# Mutating a minibinder against a Lachnospiraceae tyrosine kinase

The target was a non-specific protein-tyrosine kinase from Lachnospiraceae, or possibly one domain of it.

Target sequence: MKKLDIYKSHNYVLNDAFDQSVMNIHILKKQNGYKSFAICGCEAGDGSTTVAINLAASLATSGWKTILVDGDMRKNNRYKRLNESVSEGLSDYLMNRVRLEDVIYETTTENLYYLPCGELIDNPVRLLCSDKMNTVKETLNNGYDFIIYDMPAVHAAMDAEVVAVTVDAVILVSSIGKTTKKRLVAAANALTGVKANLIGTIVNKVDMKQYADFHGDYDYFQNERYIKNKSKKSSIK

Starting binder sequence: DDWERFVRFVRRVFREAKEAGYKFEPMALLNLQGKTKNKIYLKASLFIALKDPKGKVYRYKFDFPLTVNAN

Computed backbone of the complex, before any changes:
């Protein structure tokens, strides 16, 4: 069987954050039975695909049978972290062209499986709402410990909201300084407005183009300790 | 509204670390605790790594609440 190569991040901060995310997700599984998660950005380019790949890989390396589903059927962008081009996937199943089992791939990461987006289509919302998509969700929920749906940005398309109402939880991804607060809150409101279970936001890629001139906010978070104190709650040995 | 202060705090830490010769990388996990018509309540875990000019790495985690306006 052909195995796809998925690259995992080398970044210390990303690794620490994803270790915490895996712990949080494990707790949700134990307490609430949560298995399926939709990952979506606020804006296109907010890094949601990076988050989805790293989260799925971290769950898999922790011993959980995990499937990463590429739910973006609108773009010809492929996951840059895959070494091989695959042509068939989710859209081809939804259009009755293939069997689902024939488009789920093993990866070089143990316990990690991948369902590619498949052939690109102009308006995937109809397919995402279909009975065949309900079959996908049921099949994956029965076959895997965790299901991670990588979805388009909330402000780019309705696709994320459509999937979000059917998964156990939604994680929103944002880039500080590039995505405005107003747009982030609007995306969160759109998700909660359709009754999706938005459980949190992952913020990455701090944009340092605009540094605030106001000094007075420094004391609000007691941040005079950040460099020299290593935080009261943590240290490096 | 804590959002703008949170953004300024992260940017200030970055600037001061850079001026002291450190490389700085941040990421935050913002867990939704509750939401009313007017307010969003979050529990933040902010992860920071500093790498000094000699290559030594310092890693920090800050946990704090955030209250953000929903409008």
């Amino acid at each position: 069987m052909k195995k796809l190569d998925i690259y995992k991040s080398h970044n210390y901060v990303l690794n620490d954050a994803f270790d915490q995310s895996v712990m949080n997700i494990h707790i949700l599984k134990k307490q609430n039975g949560y298995k399926s998660f939709a990952i979506c950005g606020c804006e296109a380019g907010d890094g949601s695909t990076t988050v989805a790949i790293n989260l799925a890989a971290s769950l898999a390396t922790s011993g959980w049978k995990t499937i990463l589903v590429d739910g973006d059927m609108r773009k010809n962008n492929r996951y840059k972290r895959l070494n091989e081009s695959v042509s068939e996937g989710l859209s081809d199943y939804l259009m009755n062209r293939v069997r689902l089992e024939d488009v789920i791939y093993e990866t070089t990461t143990e316990n990690l499986y991948y369902l590619p987006c498949g052939e690109l289509i102009d308006n995937p919302v109809r397919l995402l709402c279909s009975d065949k998509m309900n079959t996908v969700k049921e099949t994956l929920n029965n076959g895997y410990d965790f299901i991670i749906y990588d979805m388009p940005a909330v402000h780019a398309a309705m696709d994320a909201e459509v999937v979000a109402v059917t998964v156990d939880a939604v994680i929103l991804v944002s880039s500080i300084g590039k995505t405005t607060k107003k747009r982030l809150v609007a995306a969160a409101n759109a998700l909660t407005g359709v009754k999706a279970n938005l459980i949190g936001t992952i913020v990455n890629k701090v944009d340092m183009k605009q540094y605030a001139d106001f000094h007075g906010d420094y004391d609000y978070f007691q941040n005079e300790r950040y460099i020299k104190n290593k935080s009261k709650k943590s240290s490096i040995k | 509204d804590d959002w703008e202060r949170f953004v300024r705090f992260v940017r200030r830490v970055f600037r001061e670390a850079k001026e002291a010769g450190y490389k700085f990388e941040p990421m935050a996990l913002l867990n939704l605790q509750g939401k009313t018509k007017n307010k969003i309540y979050l529990k933040a875990s902010l992860f920071i790594a500093l790498k000094d000019p000699k290559g030594k790495v310092y890693r920090y985690k800050f946990d704090f609440p955030l209250t953000v306006n929903a409008n």

All structures and binding effects described here were predicted, and none were measured.

Round 1. The binder was altered by F6S, which greatly loosened its predicted grip on the target. Phe6, in the binder's helix, had rested against the target's Ile176. With serine there, the binder could not be placed reliably. A small polar side chain was probably a poor substitute for a ring beside a hydrophobic isoleucine. The starting design remained the running best.

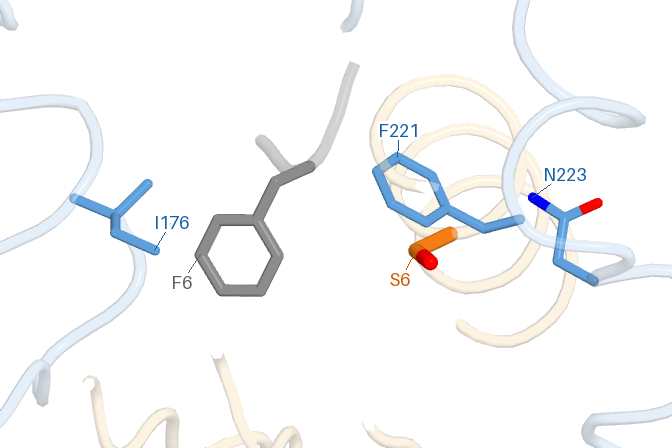
F6S laid onto the earlier pose, with the old side chain gray, the new one orange, and target residues Ile176, Phe221 and Asn223 blue. These views use one predicted model apiece and draw its polar contacts as dashes; a bond that most other predictions lack is treated as absent in the text.

Round 2. Predicted binding after W3Y+F6T+F9M+L50I was far worse than that of the running best. In the binder's helix, Trp3 had lain against target Lys181 and Leu184, Phe6 against target Ile176, and Phe9 against target Phe221. Leu50, in the second strand, had only grazed the target. The variant had no dependable pose. Shrinking three aromatic side chains may have removed too much packing, though no single mutation could be blamed.

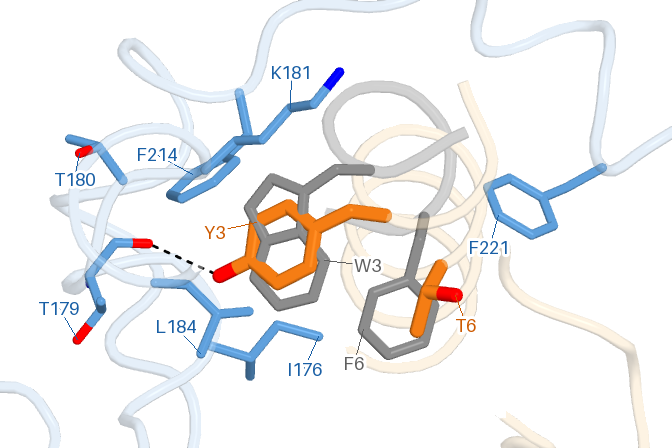
W3Y and F6T, with target residues including Ile176, Lys181 and Leu184.

Round 3. Carrying W3E, the binder was expected to be much weaker than the running best. Its Trp3 had covered the target's Lys181 and Leu184. Glutamate can pair with lysine, but it offers little surface to a leucine or to lysine's hydrocarbon stem. Lost packing was the likely cause, although the new pose was too uncertain to inspect.

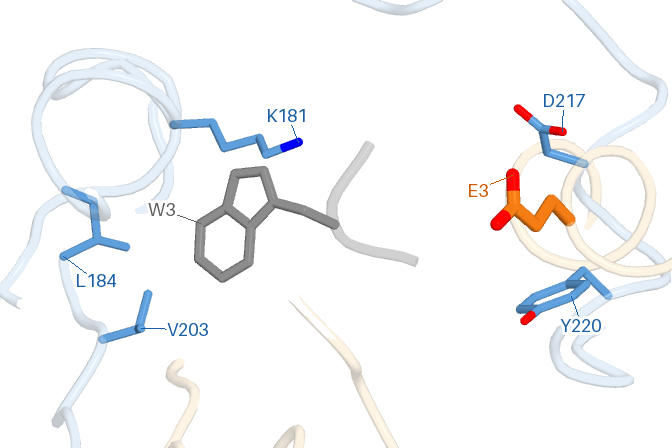
W3E laid onto the earlier pose, with target residues including Lys181, Leu184 and Val203.

Round 4. The mutations R11K+L29M+L30F+V57I loosened the binder's modelled grip. Lys11 in the helix reached target Tyr211, and Met29 in the first strand added target Ser21 to leucine's contacts. Binder Phe30 kept the backbone hydrogen bond to target Thr201, and Ile57 stayed on target Tyr12. The pose shifted, and binder Phe62 left target Ser231. With so much preserved, the contacts did not clearly explain the decline.

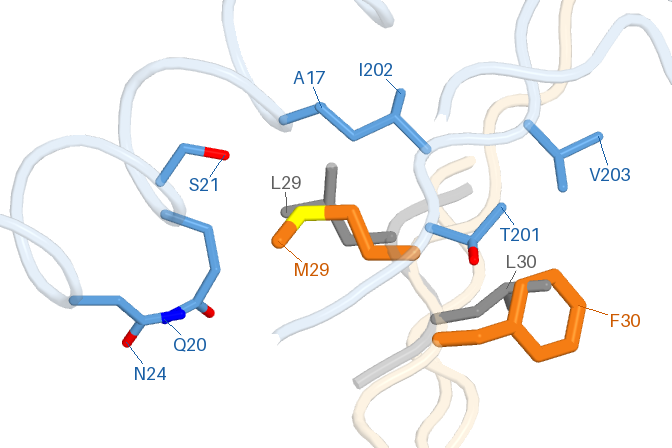
L29M and L30F, with target residues including Ala17, Ser21, Thr201 and Val203.

Round 5. With F9Y+K61A+F62D+A70T, computed binding fell far below that of the running best. In the binder's third strand, Lys61 had hydrogen-bonded to target Gln20 and Phe62 had leaned on target Ser231. Binder Phe9 had met target Phe221, while the backbone of Ala70 had bonded to target Asn189. Losing the lysine's amine or the ring at position 62 could have hurt, but no trustworthy pose emerged and the effects could not be separated.

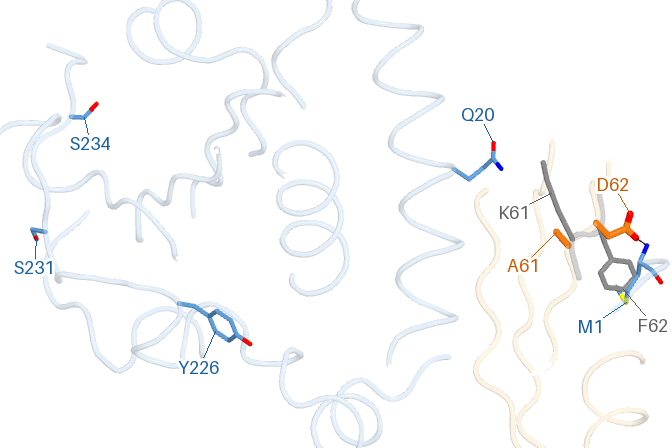
F62D and K61A, with target residues including Gln20, Tyr226 and Ser231.

Round 6. A binder carrying F6R+F9A+R11P+F47M was predicted to be far weaker than the running best. Gone were the helix rings facing target Ile176 and Phe221, along with the second-strand ring lying across target Asp16, Ala17 and Gln20. Proline, which lacks a backbone hydrogen-bond donor, may also have disrupted the binder's helix. Any of these could have contributed, and the variant's placement was unresolved.

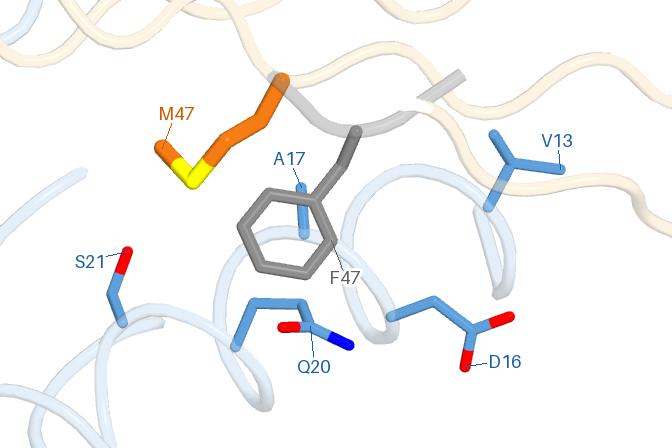
F47M, with target residues including Asp16, Ala17 and Gln20.

Round 7. Altering the binder by F64V weakened its predicted hold. Phe64, in the third strand, had sat against the target's Phe221. Valine is also hydrophobic and suits a strand, but it was perhaps too short to replace a contact between rings. There was no reliable pose in which to check this, and the starting design stayed in front.

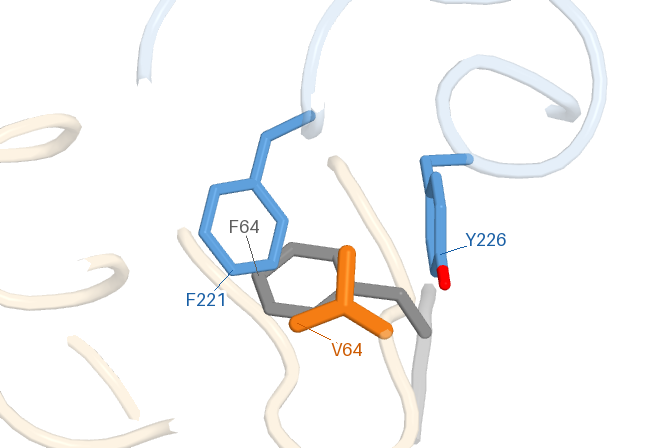
F64V, with target residues Phe221 and Tyr226.

Round 8. Predicted binding after R11F was far better than that of the running best. Arg11 in the binder's helix had only brushed the target, whereas phenylalanine settled among target Ile176, Val206, Tyr211 and Phe214. Covering these largely nonpolar side chains probably gave the position a useful role that arginine had lacked. The pose shifted, separating binder Phe62 from target Ser231. R11F was carried forward.

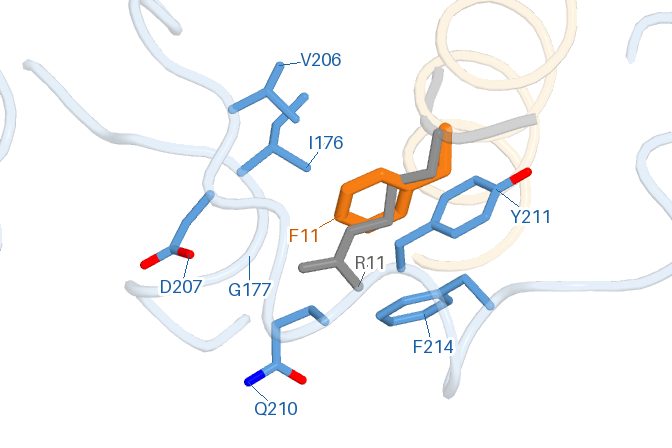
R11F, with target residues including Ile176, Val206, Tyr211 and Phe214.

Round 9. Carrying F47Y, the binder was modelled as much weaker than the new running best. The second-strand ring still lay on target Ala17 and Gln20 but no longer on Asp16. Elsewhere, binder Phe9, Met27 and Lys61 lost contacts with target Phe221, Asn204 and Gln20, respectively. The added hydroxyl may have been hard to accommodate against the target's helix, so Phe47 stayed.

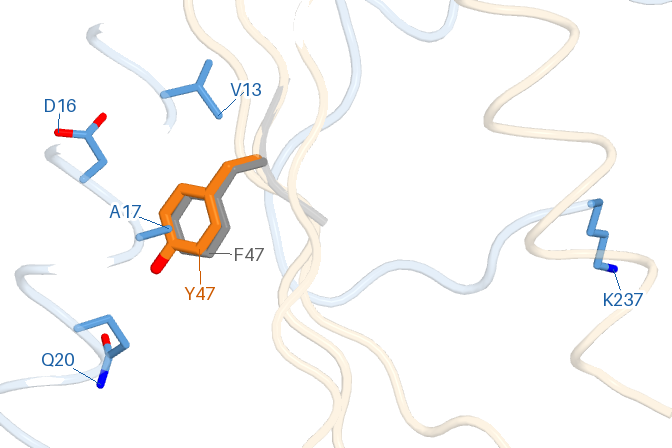
F47Y, with target residues including Val13, Asp16, Ala17 and Gln20.

Round 10. The binder was altered by L42Y, and its computed grip tightened. Leu42 in the second strand had made no consistent contact with the target. Tyrosine both pressed against target Thr201 and hydrogen-bonded to it, suggesting that its longer reach and polar tip suited this spot. As the pose shifted, binder Lys35 gained contacts with target Ala188, Asn189 and Thr192, while binder Val57 left target Tyr12. L42Y joined R11F in the running best.

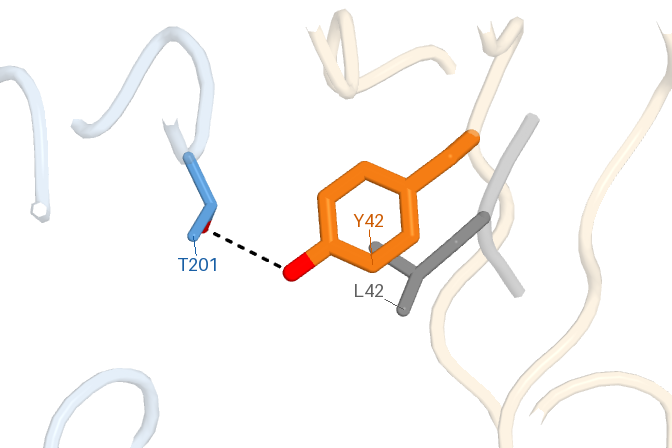
L42Y, with target residue Thr201.

Round 11. After R8K, predicted binding was on par with that of the running best. In the binder's helix, Arg8 had by now only skimmed target His215 and Tyr218, and lysine rested on target Phe214 instead. Binder Val57 regained target Tyr12, but binder Glu25 lost target Leu14. The swap preserved the charge, and its contact changes apparently balanced out. It was not kept.

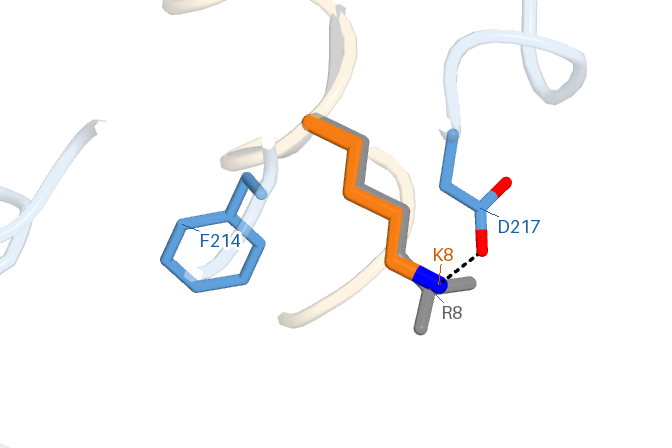
R8K, with the old binder laid onto the new pose and target residues Phe214 and Asp217.

Round 12. With W3Y+E16Y+A49L+Y60S, the binder was expected to bind about as well as the running best. Its Tyr3 gave up target Leu184 but stayed on Lys181 and hydrogen-bonded to the backbone of target Thr179. In the binder's strands, Leu49 extended from target Val13 to Tyr12, and Ser60 picked up target Ile236. Binder position 16 still had no lasting partner. Tyrosine thus seemed tolerable at position 3 in this company, but none of the mutations was retained.

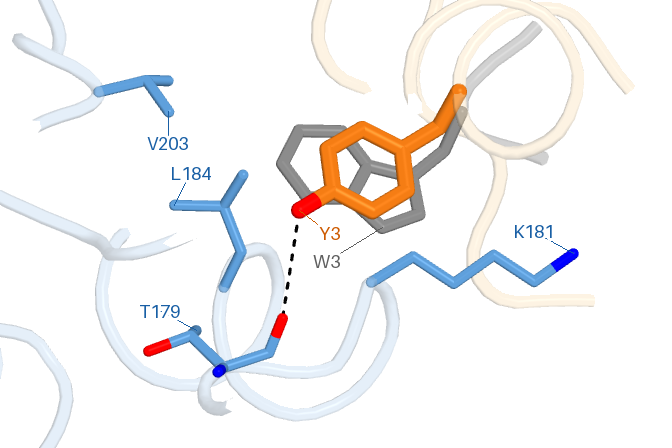
W3Y, with target residues Thr179, Lys181, Leu184 and Val203.

Round 13. W3E, now applied to the updated running best, sharply loosened the predicted grip. Where binder Trp3 had covered target Lys181 and Leu184, glutamate found no stable partner, not even the lysine. The pose shifted, pulling binder Phe6 off target Ile176 and binder Glu25 off target Val13 and Leu14. As in round 3, aromatic surface appeared more useful here than a complementary charge.

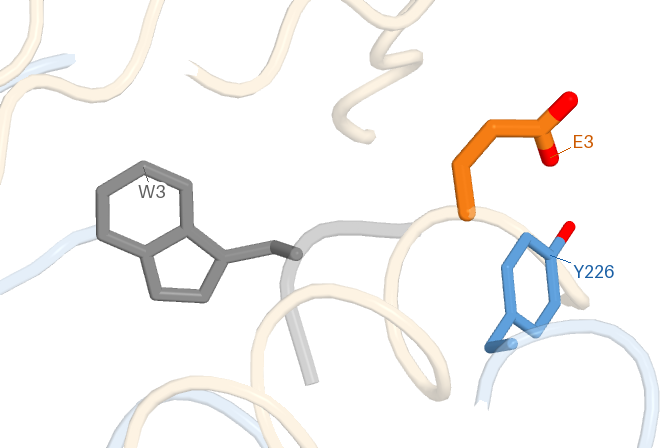
W3E, with the old binder laid onto the new pose and target residue Tyr226.

Round 14. Computed binding after K23E roughly matched that of the running best. Neither lysine nor glutamate at this position in the binder's first strand engaged the target consistently, which probably explained why reversing the charge mattered so little. Lys23 stayed.

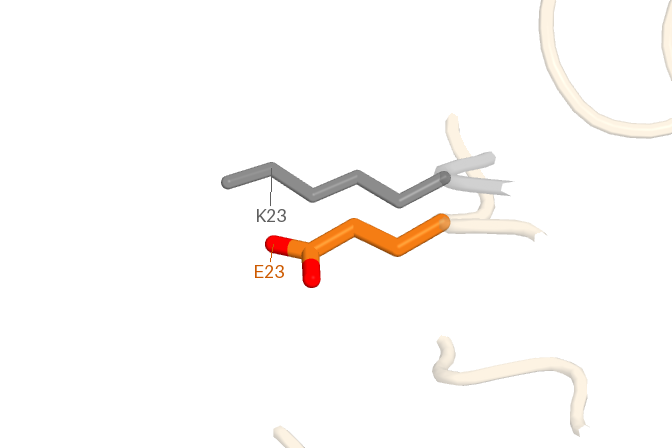
K23E, with no target residue close enough to be drawn.

Round 15. Carrying F11K+V13L+M27F+L30F, the binder was predicted to be far weaker than the running best. Its Lys11 merely grazed target Gly177, giving up phenylalanine's contacts with Ile176, Val206 and Tyr211, and its Leu13 hardly reached the target. In the first strand, Phe27 and Phe30 kept their predecessors' partners, with Phe27 adding target Val13. Binder Lys35 lost target Ala188 and Thr192 as the pose moved. Position 11 was a plausible culprit, but the bulkier strand residues may have shared the blame.

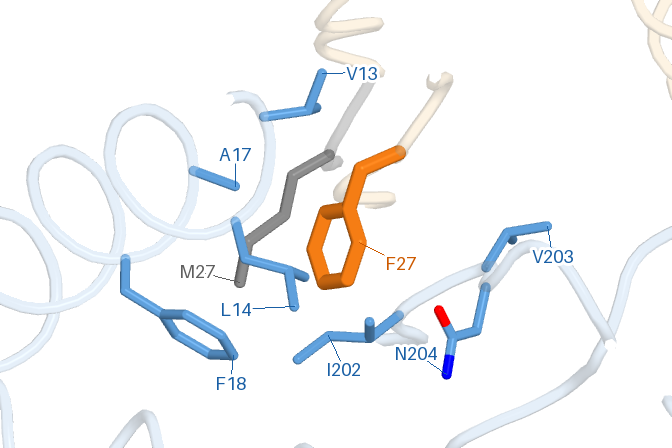
M27F, with target residues including Val13, Leu14, Phe18 and Ile202.

Round 16. The binder was altered by F11D+V13I+F14E+K39T, which tightened its modelled grip. In its helix, Phe11 had lain on target Ile176, Val206 and Tyr211, and Phe14 on target Met208. Asp11 and Glu14 instead both formed salt bridges with target Lys205 in a shifted pose. Binder Ile13 had no regular contact, and Thr39 only brushed target Val185. Charge pairing may have outweighed both the lost rings and Glu14's closeness to the negative target Asp207, though no mutation was tested alone. All four were carried forward.

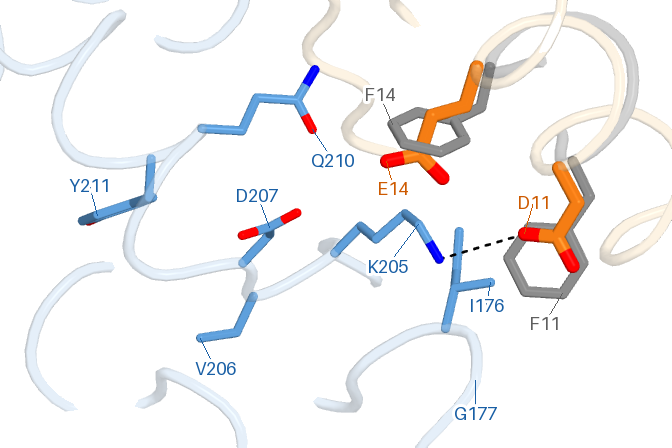
F11D and F14E, with target residues including Ile176, Lys205 and Asp207.

Round 17. Predicted binding after E16R was level with that of the running best. This position in the binder's helix had no persistent target contact with either side chain, so the reversed charge presumably had little to act on. The mutation was not kept.

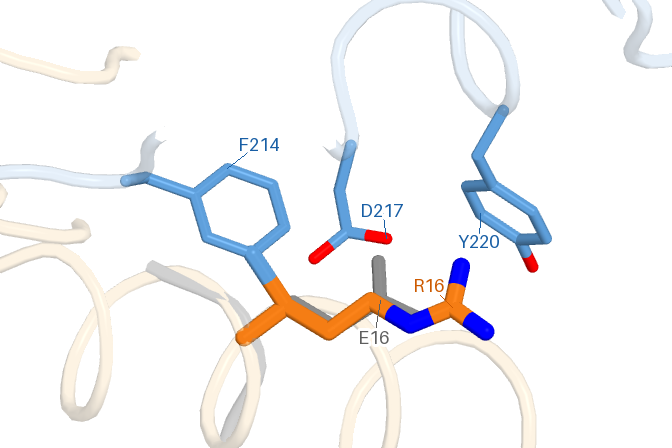
E16R, with the old binder laid onto the new pose and target residues Phe214, Asp217 and Tyr220.

The best design overall came from round 16. It differed from the start by R11D+V13I+F14E+K39T+L42Y and was predicted to bind far better, with a confidently modelled interface.

Final binder sequence: DDWERFVRFVDRIEREAKEAGYKFEPMALLNLQGKTKNTIYYKASLFIALKDPKGKVYRYKFDFPLTVNAN

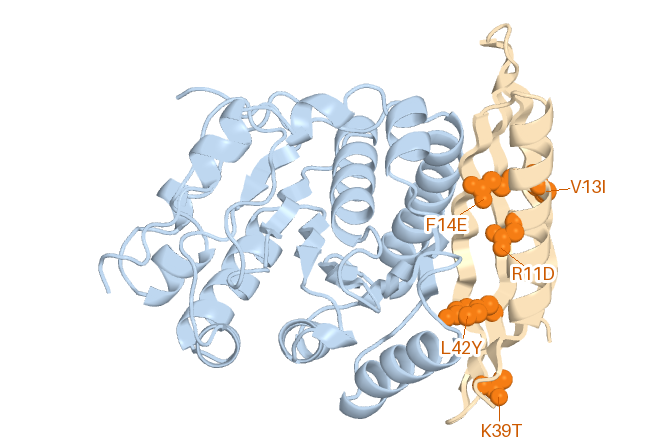
The whole final complex, with the target pale blue, the binder pale orange, and side chains that differ from the start as orange spheres.

The predictions favored a binder whose first strand ran along the target's, with binder Ala28, Leu30 and Leu32 making backbone hydrogen bonds to target Val203, Thr201 and Ile199. Beside these, binder Met27, Leu29 and Phe47 supplied hydrophobic cover for the target helix around Ala17. In the binder's own helix, the predictions favored aromatic rings at position 3, against target Lys181 and Leu184, and at position 6, against target Ile176.

Polar groups were favored where they had partners: binder Tyr42 with target Thr201, Lys35 with target Asn189 and Thr192, and Arg59 with target Asp16, though only the first was tested. Binder position 11 had two workable options, a phenylalanine on the target's nonpolar patch or, in the best design, an aspartate that joined Glu14 around target Lys205.

The changes to avoid, by these predictions, were glutamate at binder position 3, serine at 6, tyrosine at 47 and, in the starting design, valine at 64. Lysine at 11 and phenylalanine at 30 were also suspect, but only ever appeared together and among other mutations. Charge reversals at 16 and 23, which lacked target partners, made little predicted difference.